The target is a TonB-dependent receptor from Tenacibaculum, or possibly one domain of it: MFKKTPFFFLMIFSVALSAQISLKGKVYDEYLDPLPNVSIKSLQSTAATTSTSAGDFTLIIARKLPCIIQVSATGHKKEVIQIKSLDQELNIVLKELK

The starting binder is an antibody Fv, numbered sequentially along each chain: VH: QVQLQESGPGLVKPSETLSLTCTVSGFSVSMEPWHWVRQAPGKGLEWLGVILGTATTDYNTPFTSRLTISVDTSKNQFSLKLSSVTAADTAVYYCARTWSRVLDHWGQGTLVTVSS VL: EIVLTQSPDFQSVTPKEKVTITCRASQSVNSYLHWYQQKPDQSPKLLIKHASTLESGIPSRFSGSGSGTDFTLTINSLEAEDAATYYCQQAHSRSLTFGQGTKLEIK

The site spans target strands carrying K26, Y28 and N91, a largely acidic loop from D29 to P34, and E89 in another loop. In CDR-H1, heavy-chain S30 and M31 make backbone hydrogen bonds to target N91 and Y28, and heavy-chain E32 forms a salt bridge with target K26. Heavy-chain P33 and V50 rest against target L32. In CDR-H2, heavy-chain L52 lies against target Y28 and N91, while heavy-chain T54 hydrogen-bonds to target E89. Heavy-chain R101, in CDR-H3, pairs with target D29 and D33 and touches target Y31, which light-chain R94 also reaches from CDR-L3.

All structures and binding effects here, however plausible, are computed rather than measured. Each trial is compared with the current lead, initially the starting design.

Trial 1 makes heavy-chain L52N + light-chain H92E, and predicted affinity is lower. The variant cannot be placed reliably, so its contacts are unknown. Asparagine may be a poor substitute for leucine against target Y28 and N91, while glutamate brings a negative charge near target Y31 in an already acidic loop.

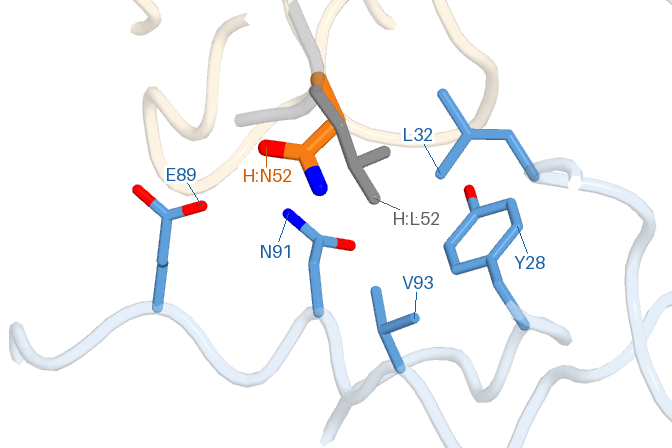
Heavy-chain L52N is laid onto the earlier pose near target Y28 and N91, with the old side chain gray, the new one orange and target residues blue. These views use one predicted model apiece and draw its polar contacts as dashes; only those that persist from model to model count as bonds in the text.

In trial 2, heavy-chain E32H+T54G+W99D ranks lower. It removes the acid that pairs with target K26, the threonine that bonds to target E89, and a tryptophan that grazes target K26 and P34. No dependable structure emerges, and any of these losses could matter.

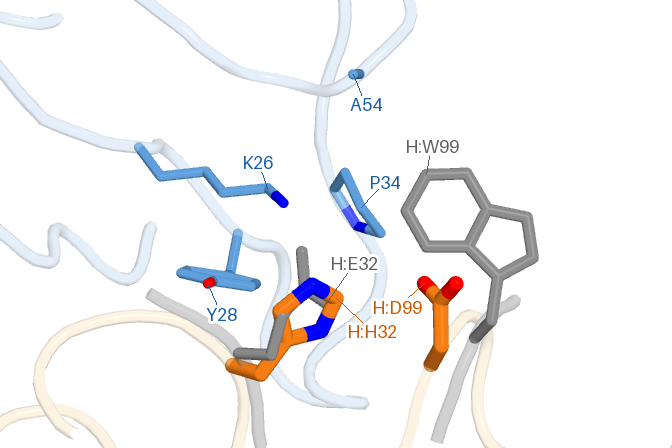
Heavy-chain E32H and W99D are shown with target K26, Y28, P34 and A54.

Trial 3, heavy-chain P33M+W99E, is disfavored by the calculation. A rigid proline against target L32 becomes flexible, and the aromatic ring near target P34 becomes an acid. Loosening CDR-H1 is one possible cost, though the bound arrangement is uncertain.

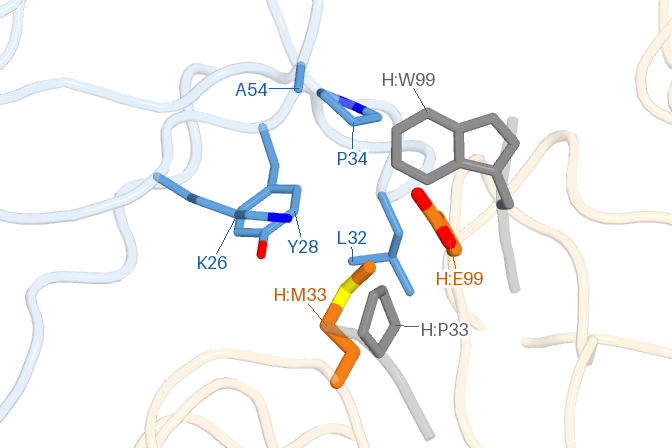
Heavy-chain P33M and W99E appear with target K26, L32 and P34.

With heavy-chain E32N+T54G in trial 4, predicted binding is reduced. Neutral asparagine cannot form the salt bridge to target K26, and glycine has no hydroxyl to offer target E89. The new contacts are unresolved, but losing these polar interactions is a reasonable explanation.

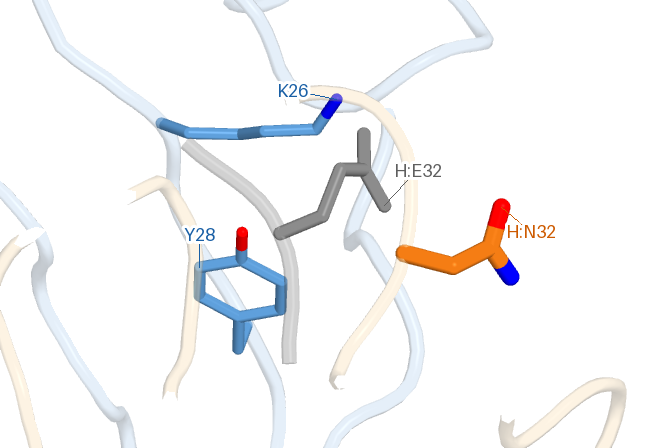
Heavy-chain E32N is shown beside target K26 and Y28.

Trial 5 combines heavy-chain G53N + light-chain R94S and ranks lower. The glycine sits just within reach of target E89 and N91, where asparagine might crowd the loop. Serine is probably too short to replace arginine against target Y31. There is no trustworthy pose to check either idea.

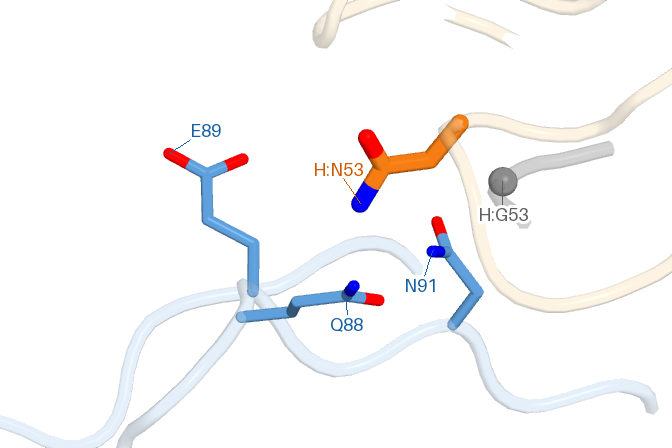
Heavy-chain G53N is drawn with target Q88, E89 and N91.

For heavy-chain T54G+A55G, trial 6, predicted affinity is lower. The threonine bonds to target E89 and the alanine brushes it. Replacing both creates a run of glycines that may leave CDR-H2 too floppy, although the variant's position on the target is unclear.

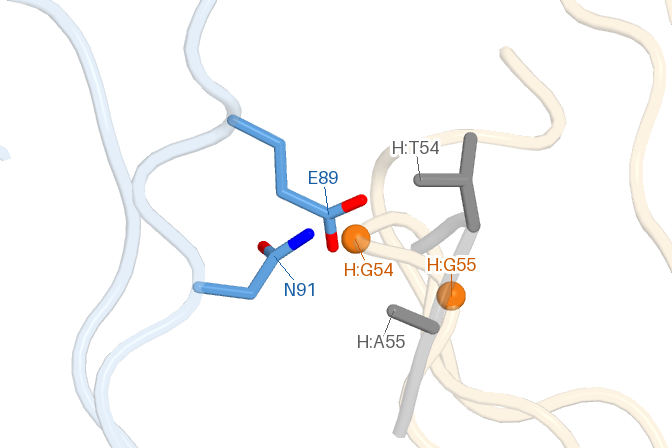
Heavy-chain T54G+A55G is laid onto the earlier pose beside target E89 and N91.

Trial 7 makes heavy-chain G53S alone, and predicted binding is reduced. Again the complex is poorly defined. Together with the asparagine variant, this suggests that the spot near target E89 and N91 needs glycine's small size or its unusual backbone freedom.

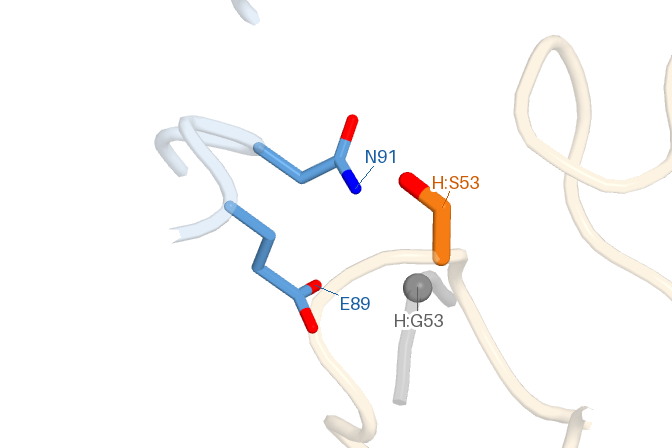
Heavy-chain G53S is overlaid on the earlier pose with target E89 and N91.

Heavy-chain S30G+L52V+R101T, trial 8, ranks lower. Threonine cannot reproduce arginine's salt bridges to target D29 and D33, valine has less reach toward target Y28, and glycine may loosen the backbone that bonds to target N91. The new contacts are uncertain and the effects cannot be separated. The starting design remains the current lead.

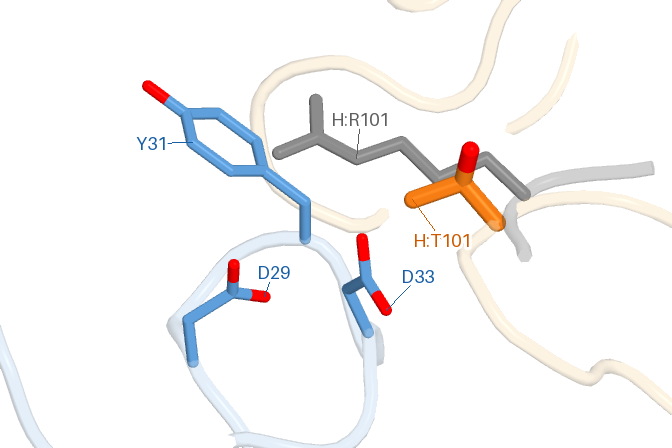
Heavy-chain R101T is shown with target D29, Y31 and D33.

Trial 9 introduces heavy-chain T56F, and predicted affinity is much higher. The threonine in CDR-H2 has no lasting contact, whereas phenylalanine settles against target L32 and V93. Covering these hydrophobic side chains with a large ring probably drives the gain. Elsewhere, heavy-chain A55 now meets target N91, and light-chain R94 gains a salt bridge to target E30. This variant becomes the current lead.

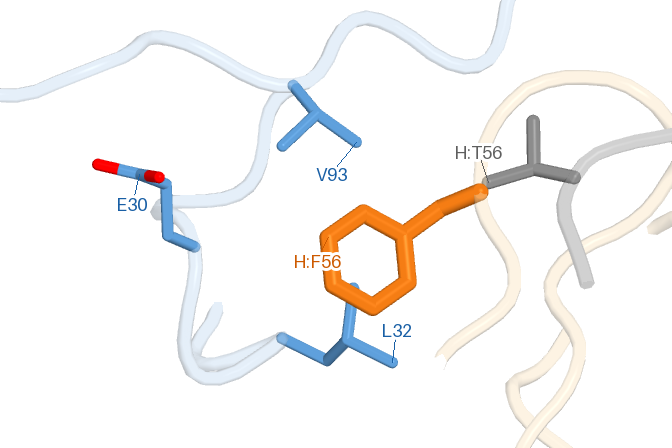
Heavy-chain T56F appears with target E30, L32 and V93.

In trial 10, heavy-chain E32K+F56L + light-chain R94L ranks far lower. No reliable pose is found, but each mutation has a plausible cost. Lysine puts a like charge opposite target K26, heavy-chain L56 offers less surface to target L32 and V93, and light-chain L94 cannot pair with target E30.

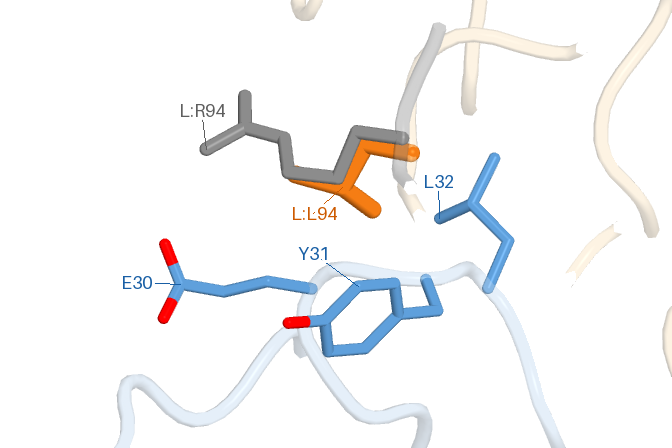
Light-chain R94L is laid onto the earlier pose near target E30, Y31 and L32.

Trial 11, heavy-chain M31S + light-chain S93T, is disfavored by the calculation. Heavy-chain position 31 loses its backbone hydrogen bond to target Y28 and only skims that residue and target K26. Heavy-chain A55 also loses its packing against target N91. Light-chain position 93 stays in marginal contact with target Y31, so the heavy-chain mutation seems the likelier cause, though it is not isolated.

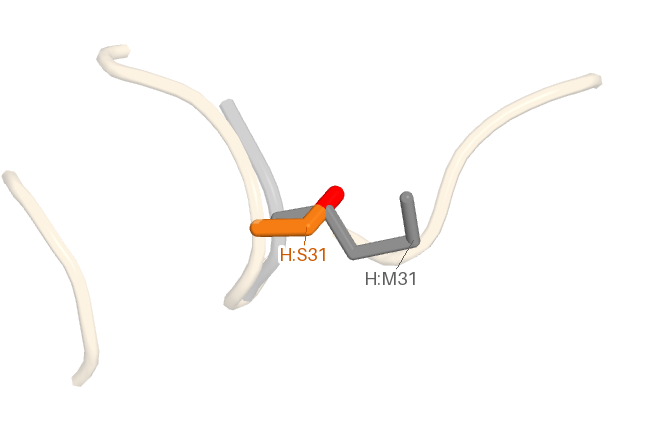
Heavy-chain M31S is shown with the old binder laid onto the new pose and no target residue close enough to draw.

With heavy-chain T57R+T98F in trial 12, predicted binding is improved. Neither threonine has a steady contact, and neither does the new arginine. The phenylalanine reaches target L32 from CDR-H3, and heavy-chain M31 gains contact with target N91. Further burial of the target's leucine is a plausible reason, but an indirect effect of the arginine remains possible. Both mutations join the current lead.

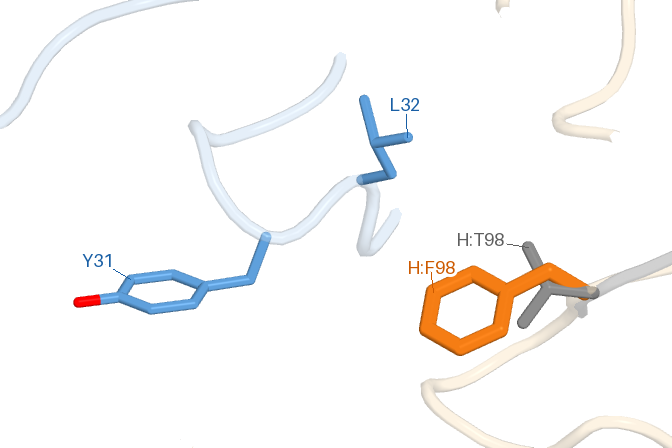
Heavy-chain T98F is drawn beside target Y31 and L32.

Trial 13 makes heavy-chain L52Y, and predicted affinity is much lower. Tyrosine keeps leucine's contacts with target Y28 and N91, adds target L32 and V93, and hydrogen-bonds to the backbone of target K26. Heavy-chain E32 even gains a bond to target Y28. However, heavy-chain M31 loses its backbone bond to target Y28 and its contact with target N91, while heavy-chain T54 loses its backbone bond to target E89. The larger ring seems to win its own contacts by displacing its neighbors.

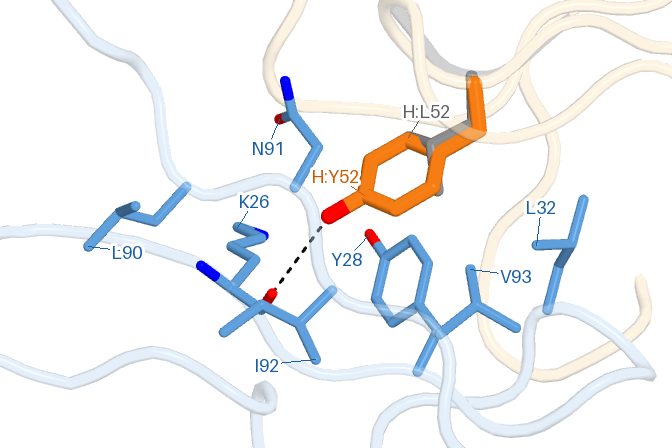
Heavy-chain L52Y is shown among target K26, Y28, L32, N91 and V93.

Heavy-chain F98L, trial 14, ranks lower. Leucine still touches target L32, and light-chain R94 gains a hydrogen bond to the backbone of target E30, but heavy-chain M31 loses a contact with target K26. The broader aromatic ring may simply fill this space better.

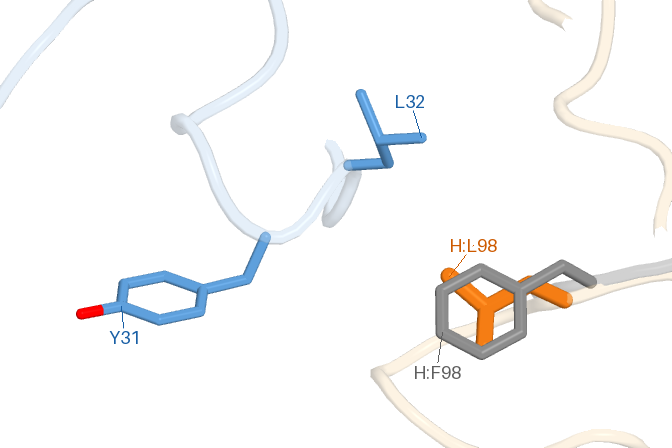
Heavy-chain F98L appears with target Y31 and L32.

Trial 15 brings together heavy-chain M31G+S100R + light-chain N30D and is favored by the calculation. Glycine gives up methionine's packing against target G25, K26 and N91 but keeps the backbone bond to target Y28. The serine variant loses that bond, so it may matter more than side-chain bulk. At heavy-chain position 100, a serine that only grazes target D33 and P34 becomes an arginine that lies along P34 and bonds to the backbone of target S53. Light-chain position 30 has no steady contact before or after. Their separate contributions are unknown, and all three mutations enter the current lead.

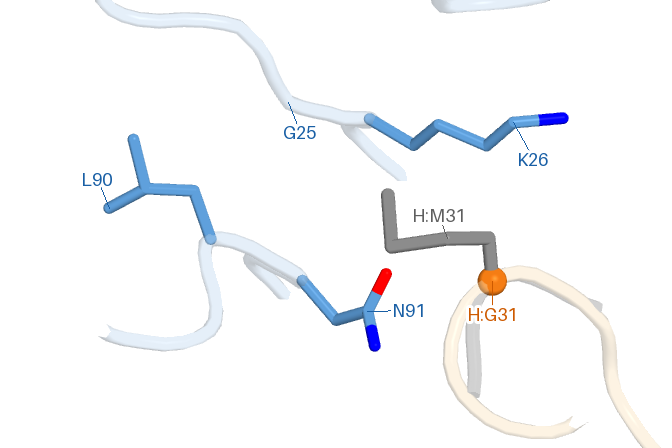
Heavy-chain M31G is shown with target G25, K26 and N91.

In trial 16, with heavy-chain A55I+W99I, predicted binding is sharply reduced. In the current lead, the alanine makes a backbone bond to target E89 and nestles against target N91, whereas its bulkier replacement only brushes E89. The tryptophan covers target P34 and A54, and isoleucine there holds no contact. Heavy-chain R100 also loses its hold on target P34 and S53. Light-chain R94 trades target Y31 for target L32 and a bond to the E30 backbone, apparently too little to compensate.

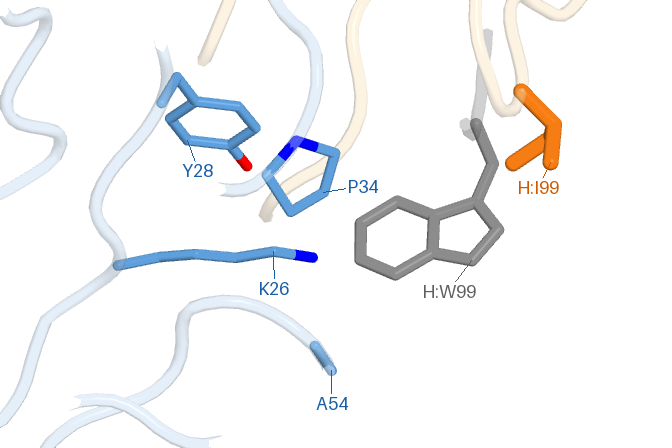
Heavy-chain W99I is drawn with target K26, Y28, P34 and A54.

Trial 17 is heavy-chain R100S + light-chain H92Y, and predicted affinity is lower. Returning to serine gives up the packing against target P34 and the bond to target S53. Tyrosine, like histidine, makes only glancing contact with target Y31. This points toward a useful role for the arginine, although it is never changed alone.

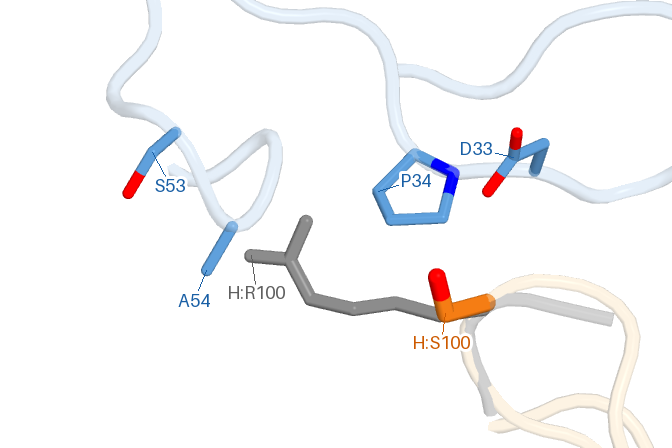
Heavy-chain R100S appears with target D33, P34, S53 and A54.

The best design overall comes from trial 15 and ranks far higher than the start. It carries heavy-chain M31G+T56F+T57R+T98F+S100R + light-chain N30D: VH: QVQLQESGPGLVKPSETLSLTCTVSGFSVSGEPWHWVRQAPGKGLEWLGVILGTAFRDYNTPFTSRLTISVDTSKNQFSLKLSSVTAADTAVYYCARFWRRVLDHWGQGTLVTVSS VL: EIVLTQSPDFQSVTPKEKVTITCRASQSVDSYLHWYQQKPDQSPKLLIKHASTLESGIPSRFSGSGSGTDFTLTINSLEAEDAATYYCQQAHSRSLTFGQGTKLEIK

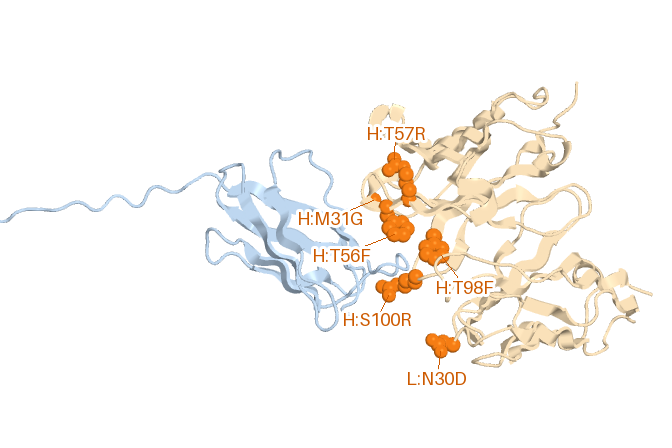
The whole final complex is shown with the target pale blue, the binder pale orange and side chains that differ from the start as orange spheres.

The predictions favor a binder that surrounds target L32 with hydrophobic side chains. Heavy-chain P33, V50, F56 and F98 do this, with the clearest evidence for the phenylalanines, and F56 also covers target V93. Around that core, they favor complementary charges: heavy-chain E32 against target K26, heavy-chain R101 against target D29 and D33, and light-chain R94 against target E30. Near target P34, they favor a large aromatic at heavy-chain 99 and a long hydrogen-bond donor at heavy-chain 100. These outer preferences rest on combined mutations and are less certain.

Along target Y28, E89 and N91, the predictions favor residues that preserve the backbone hydrogen bonds: heavy-chain S30, G31, G53, T54 and A55, with a medium-sized leucine at 52. They disfavor adding bulk at heavy-chain 52, 53 or 55, stripping heavy-chain T54 to glycine, shrinking the aromatics at heavy-chain 56, 98 or 99, and removing or reversing the paired charges.